Engineer: The target is a DUF3806 domain-containing protein from Gammaproteobacteria, possibly just one domain of it: MRLLYLSLILLLTPLAQAAEPLRVDPITPLDQRFMDNATAELNSLAQIKTGRSFSGERERDLELLQLMLDRNLVDGDDTKLMQAMGIVMAQHLQKAHNLKWVIYVDNVGRSRALEVPFKEDFIFPVTQISSRAAVGADINVQAIYDKLEKEVAQIRKKIIVH

The starting design is an 83-residue minibinder: DEEDEEDQDLLKAMLEKANRLEERLKKAGGDPEALEEVAFEAYDVYQRMSEDVRSTDDEDMKAAVARYKMIFLKAVRRYLAAQ

Structure prediction before any mutation:
């Protein structure tokens, strides 16, 4: 039953993703609670396993994420905690680049995204670590962060013609 | 540099897993349990990576994501045919 339901959803999805969202919604209280709960659980695991906490300082927090990945402290199949690592990274991108949390909805689904002010364009940091884990890729947190910073920089360079 | 190596490593991992899933799909034949395993693994990658590639113009990455969608649909088709 679940497999049939998923297959019907995918058959209705276009082969190519749409270039624009169907809508962009404000972050909801439920989404905020999910992000808060997931990062709190990750922080508890970090404290228990390493004696360290996420402090809010970018360099230290990215190093702690890398340490947790290098020591295999988070199960790659733990979607919530893997996304929590992406959320910690995203919070640093948000602070550094004055980005806004939004809900991005398109024909593929609903995502928590960071909007670049005045450009109506987005980055998608939340799943970057979990998706790499799903394919067994080596995960370099700093490289992912830098890649997303380059995406923000490219978005900011765009000339928007109205 | 490190971002380019990370991108190359990611694409390589995606293509290697897709190759393994396609091989498992061939070996599964009409076995519903094996077909279901392939289908859910392909769907999982498709869902997670579809979000990641929204902000990129990397056509190789988008093609790799689409390949996982096709693996899923093929596995489901065989599953239904075996019912």
């Amino acid at each position: 039953m679940r497999l049939l339901y998923l297959s019907l959803i995918l058959l209705l999805t276009p082969l190519a993703q749409a270039a624009e969202p169907l809508r962009v919604d404000p972050i909801t209280p439920l989404d905020q609670r999910f992000m808060d709960n997931a990062t709190a659980e990750l922080n508890s695991l970090a404290q228990i396993k390493t004696g360290r906490s996420f402090s809010g300082e970018r360099e230290r927090d990215l190093e702690l994420l890398q340490l947790m990945l290098d020591r295999n402290l988070v199960d790659g199949d733990d979607t919530k905690l893997m996304q929590a690592m992406g959320i910690v990274m995203a919070q640093h991108l948000q602070k550094a680049h004055n980005l806004k949390w939004v809900i991005y909805v398109d024909n593929v689904g609903r995502s928590r995204a960071l909007e670049v002010p005045f450009k109506e364009d987005f980055i998608f940091p939340v799943t970057q670590i979990s998706s790499r884990a799903a394919v067994g890729a080596d995960i370099n947190v700093q490289a992912i962060y830098d890649k997303l910073e380059k995406e923000v920089a490219q978005i900011r360079k765009k000339i928007i013609v109205h | 540099d490190e971002e380019d190596e990370e991108d190359q490593d990611l694409l390589k991992a995606m293509l290697e897993k897709a190759n393994r899933l396609e091989e498992r799909l061939k070996k599964a034949g009409g076995d519903p349990e094996a077909l279901e395993e392939v289908a859910f693994e392909a769907y999982d990658v498709y869902q997670r990576m579809s979000e990641d590639v929204r902000s990129t113009d990397d056509e190789d990455m988008k093609a790799a994501v689409a390949r996982y969608k096709m693996i899923f649909l093929k596995a489901v088709r065989r599953y239904l045919a075996a019912q």

How does it sit?

Analyst: Every structure and binding effect here is a computer prediction, not a measurement. The binder uses three helices. Helix 1 runs along the target's R132, V135 and K147. Helix 2 crosses target residues T127 to S131 and reaches Y104, D106 and F124. Helix 3 and the early part of helix 2 cover the target's leucine-rich N-terminal helix.

Engineer: What does the binder mutation R54L, in helix 2, do?

Analyst: The candidate is predicted to bind more weakly than the start. Arginine lies against the target's Y104 and F124, forms a salt bridge with D106 and hydrogen-bonds to S111. Leucine keeps the aromatic contacts and adds target A16, but loses both polar links, which probably explains the drop.

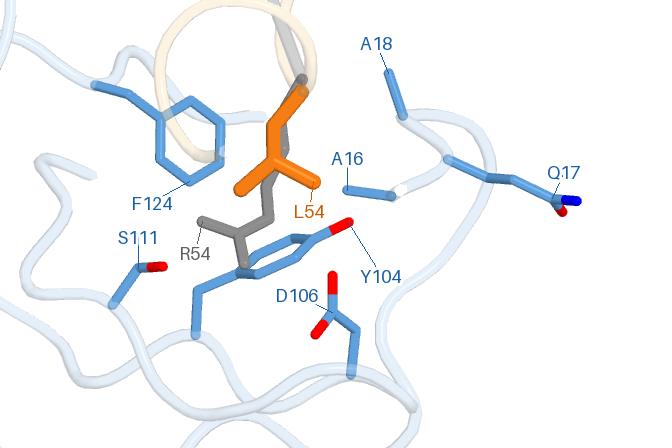
R54L beside the target's Y104, D106, S111 and F124, with the old side chain gray, the new one orange and target residues blue. Throughout, dashed lines are the polar contacts of just the one model drawn; the text follows the consensus of the predictions, so the two can differ.

Engineer: And L10M in helix 1 with F72L in helix 3?

Analyst: That pair ranks lower. Methionine extends leucine's contact with target R132 to S131 and V135. However, the phenylalanine ring spans the target's L3, L6, S7 and L10, while its replacement reaches only L10. Thinner hydrophobic coverage is a plausible cause, though neither mutation is tested alone.

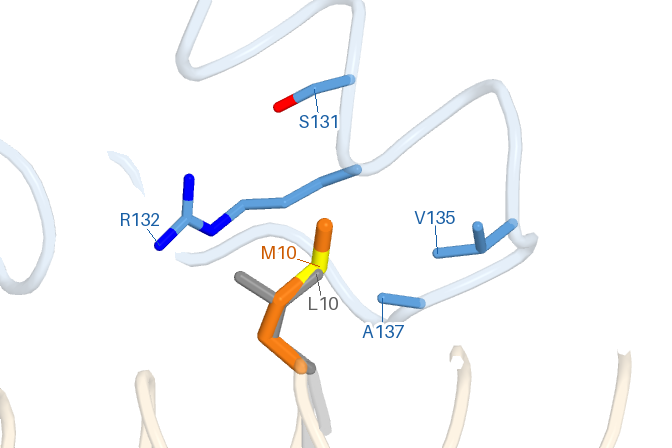
L10M near the target's S131, R132 and V135.

Engineer: What about E6L, in helix 1?

Analyst: Predicted binding is about the same, so the start remains the running best. Glutamate's salt bridge with target R132 disappears, while leucine stays against A143 and also meets I144 and K147. The new packing may offset the lost charge pair.

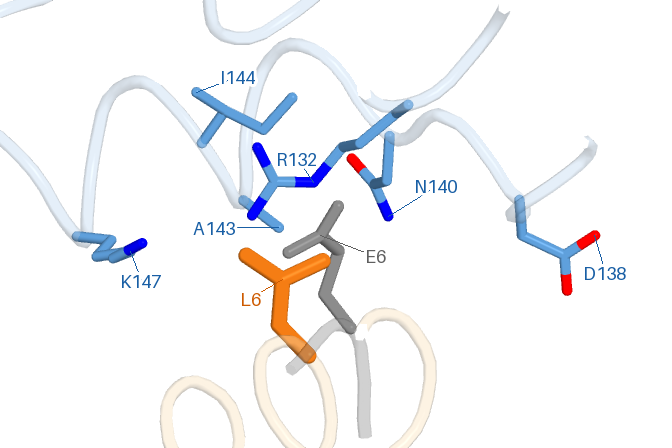
E6L among the target's R132, A143, I144 and K147.

Engineer: Suppose E6D, R54E and L73V come together.

Analyst: By the model, that candidate is far less likely to bind. Aspartate retains the bridge to target R132, and valine shifts from target L11 to L10. The main suspect is binder E54, which puts a negative charge beside the target's D106, turning attraction into repulsion.

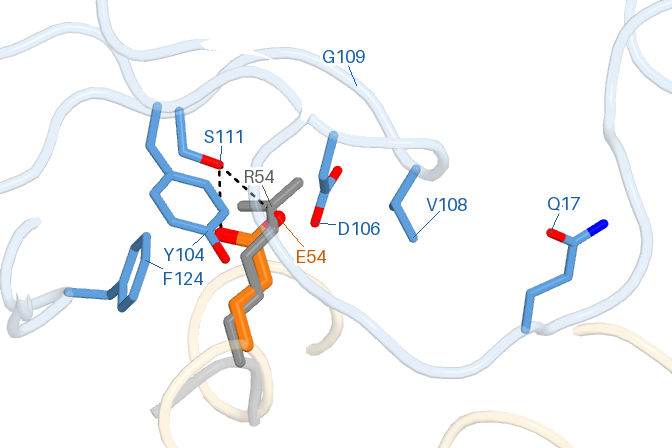
R54E next to the target's Y104, D106 and F124.

Engineer: How does L80K, late in helix 3, fare?

Analyst: It ranks about level and is not kept. Both side chains rest against target L4, so lysine's long hydrocarbon stem can apparently stand in for leucine.

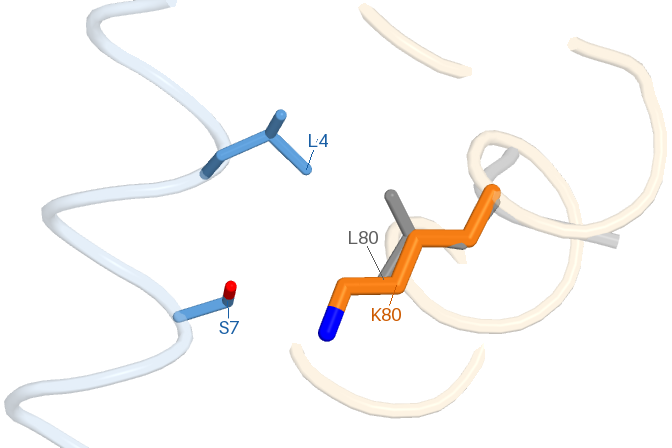
L80K beside the target's L4 and S7.

Engineer: What happens with D1N, L10I and S50V?

Analyst: Together they are predicted to bind more weakly. Binder position 1 still only grazes target K150, and isoleucine still meets R132. Valine touches target V108, but the backbone hydrogen bond from position 50 to target Q17 goes, as does binder E3's salt bridge with K150. The blame cannot be assigned to one mutation.

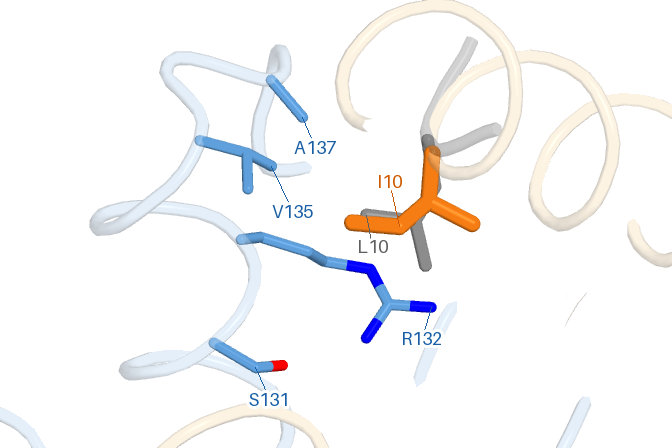
L10I near the target's R132 and V135.

Engineer: And V76I, in helix 3?

Analyst: The ranking hardly moves, and valine stays. It touches the target's L3 and S7, whereas isoleucine makes no consistent contact, suggesting that this position contributes little.

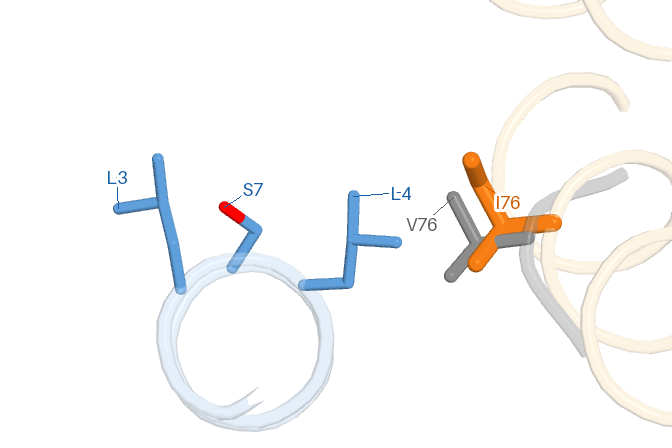
V76I with the target's L3, L4 and S7.

Engineer: What do F40R and E51L do to helix 2?

Analyst: The candidate ranks far lower. Phenylalanine covers the target's R2, L3 and L6, while arginine finds no stable partner. Leucine at 51 keeps target T127 but loses glutamate's hydrogen bond to S111 and its contact with F124. Two separate patches suffer, and either could matter.

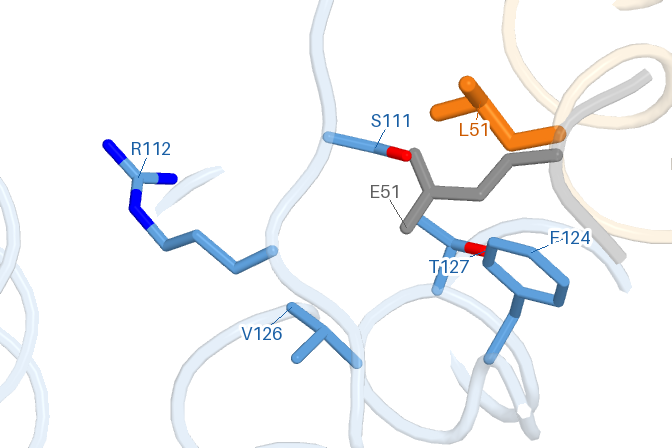
E51L near the target's S111, F124 and T127.

Engineer: How about D44L with R54K, in the same helix?

Analyst: This candidate is predicted to bind more tightly and becomes the running best, carrying both mutations forward. Lysine preserves arginine's contacts, including the salt bridge with target D106. Leucine only brushes the target's D77 and A134, though it removes a negative charge near D77. Binder D52 also gains a hydrogen bond to the backbone of target Q128. These small shifts do not clearly explain the gain.

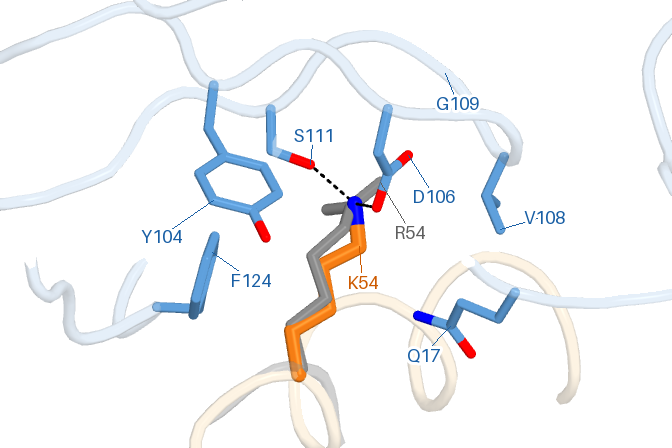
R54K beside the target's Y104, D106, S111 and F124.

Engineer: On that background, what about M14W, R48Q and D52H?

Analyst: Binding becomes much less likely, by the model. Tryptophan keeps target V135 and adds a hydrogen bond to the S131 backbone. Glutamine bonds to the target's Q83 and S130 but gives up arginine's links to G76, T79 and T127. Histidine retains only S131 from aspartate's network with the target's T127, Q128 and S131. Its ring may be too bulky there, though the three effects are entangled.

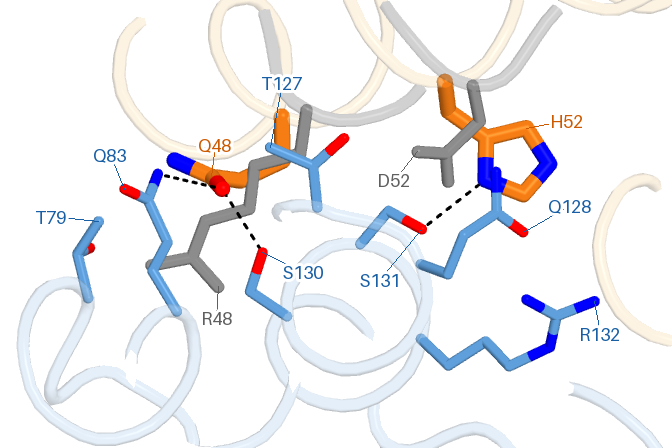
R48Q and D52H near the target's T79, Q83, T127, Q128, S130 and S131.

Engineer: And L10E with D52L?

Analyst: They rank far below the running best, and the model cannot place the binder reliably, so the new contacts are unknown. Leucine's side chain cannot make aspartate's hydrogen bonds, and glutamate puts a charge where binder L10 lay against target R132. Either is a possible cause.

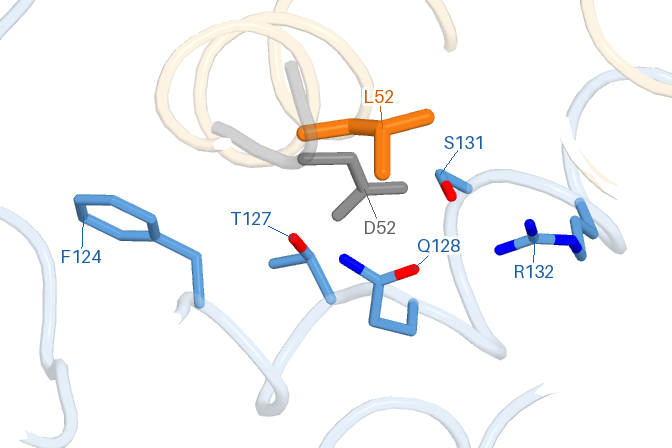
D52L with the target's T127, Q128 and S131.

Engineer: What does D52S do alone?

Analyst: It is predicted to bind more tightly, and joins the running best. Like aspartate, serine hydrogen-bonds to the target's T127 and S131, and its backbone now bonds to T127 and Q128. A small polar residue probably lets the helix settle closer without burying a charge, which would also fit the results with histidine and leucine.

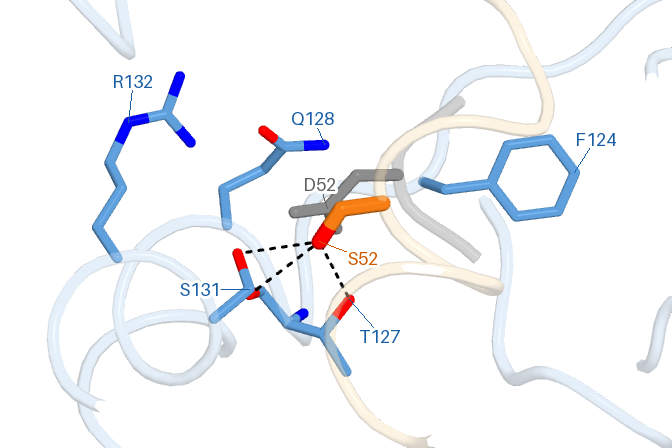
D52S beside the target's T127, Q128 and S131.

Engineer: What about E36S, early in helix 2?

Analyst: The prediction is essentially unchanged, so glutamate stays. Serine loses the contact with target L3 and just skims L6. Binder Y43 and Y46 also slip off the target's N-terminal helix, suggesting this edge is forgiving.

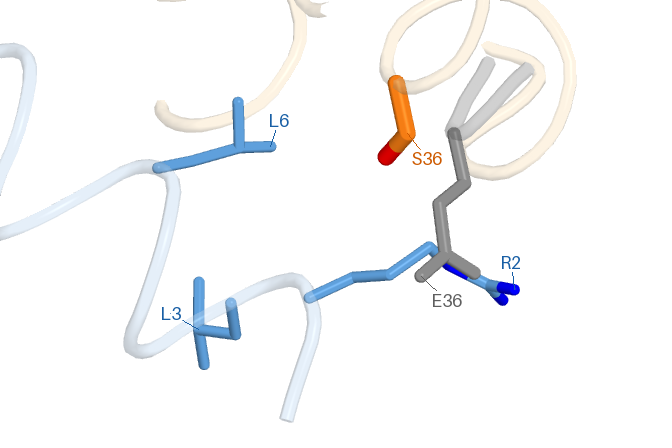
E36S near the target's R2, L3 and L6.

Engineer: How do Y43V, R48L and K69R fare together?

Analyst: They rank higher, and all three enter the running best. Valine largely gives up tyrosine's contacts with the target's L6 and L10. At 69, in helix 3, arginine keeps only a hydrogen bond to the backbone of target T13. Leucine at 48 loses arginine's bonds to target G76, T79 and S130, but fits against T127, S130 and S131. That fit may help, and so may avoiding a buried charge, but the contacts do not settle which mutation is responsible.

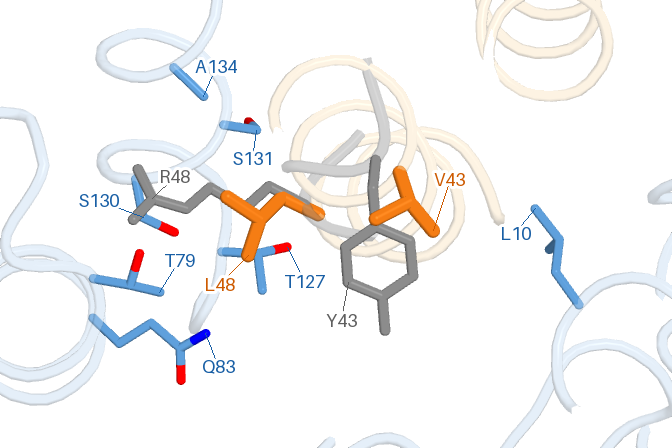
R48L and Y43V near the target's L10, T127, S130 and S131.

Engineer: And M14Y with K54Q?

Analyst: Weaker binding is predicted, so neither is kept. Tyrosine holds target V135 and adds a hydrogen bond to S131. Glutamine stays against the target's Y104 and F124, but reduces the D106 salt bridge to a neutral hydrogen bond. That matches the other losses of positive charge at 54, although tyrosine may contribute.

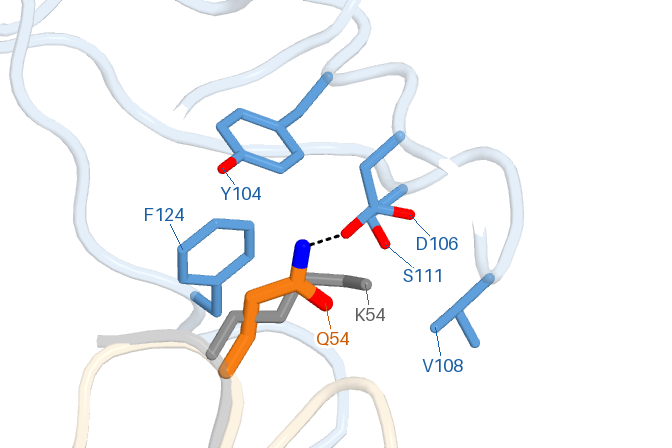
K54Q beside the target's Y104, D106 and F124.

Engineer: Which design comes out best overall?

Analyst: The one carrying Y43V, D44L, R48L, D52S, R54K and K69R. It ranks far higher than the start, with a confidently predicted interface: DEEDEEDQDLLKAMLEKANRLEERLKKAGGDPEALEEVAFEAVLVYQLMSESVKSTDDEDMKAAVARYRMIFLKAVRRYLAAQ

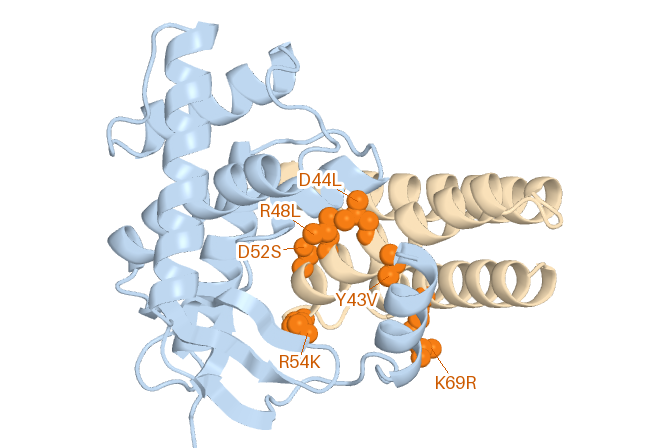
The final complex, with the target pale blue, the binder pale orange and side chains that differ from the start as orange spheres.

Engineer: So what does this target want from a binder?

Analyst: The predictions most clearly favor a positive side chain at binder position 54, paired with target D106, and a small polar one at 52, against the target's T127, Q128 and S131. Evidence from combined mutations also supports leucine at 48, glutamate at 51 for target S111, and phenylalanine at 40 and 72, although F40 makes no steady contact in the final model. Binder positions 6, 36, 76 and 80 tolerate the substitutions tried.

The predictions argue against neutral or acidic residues at 54 and, less certainly, against bulky residues at 52, aromatics at 14 and replacing binder L10.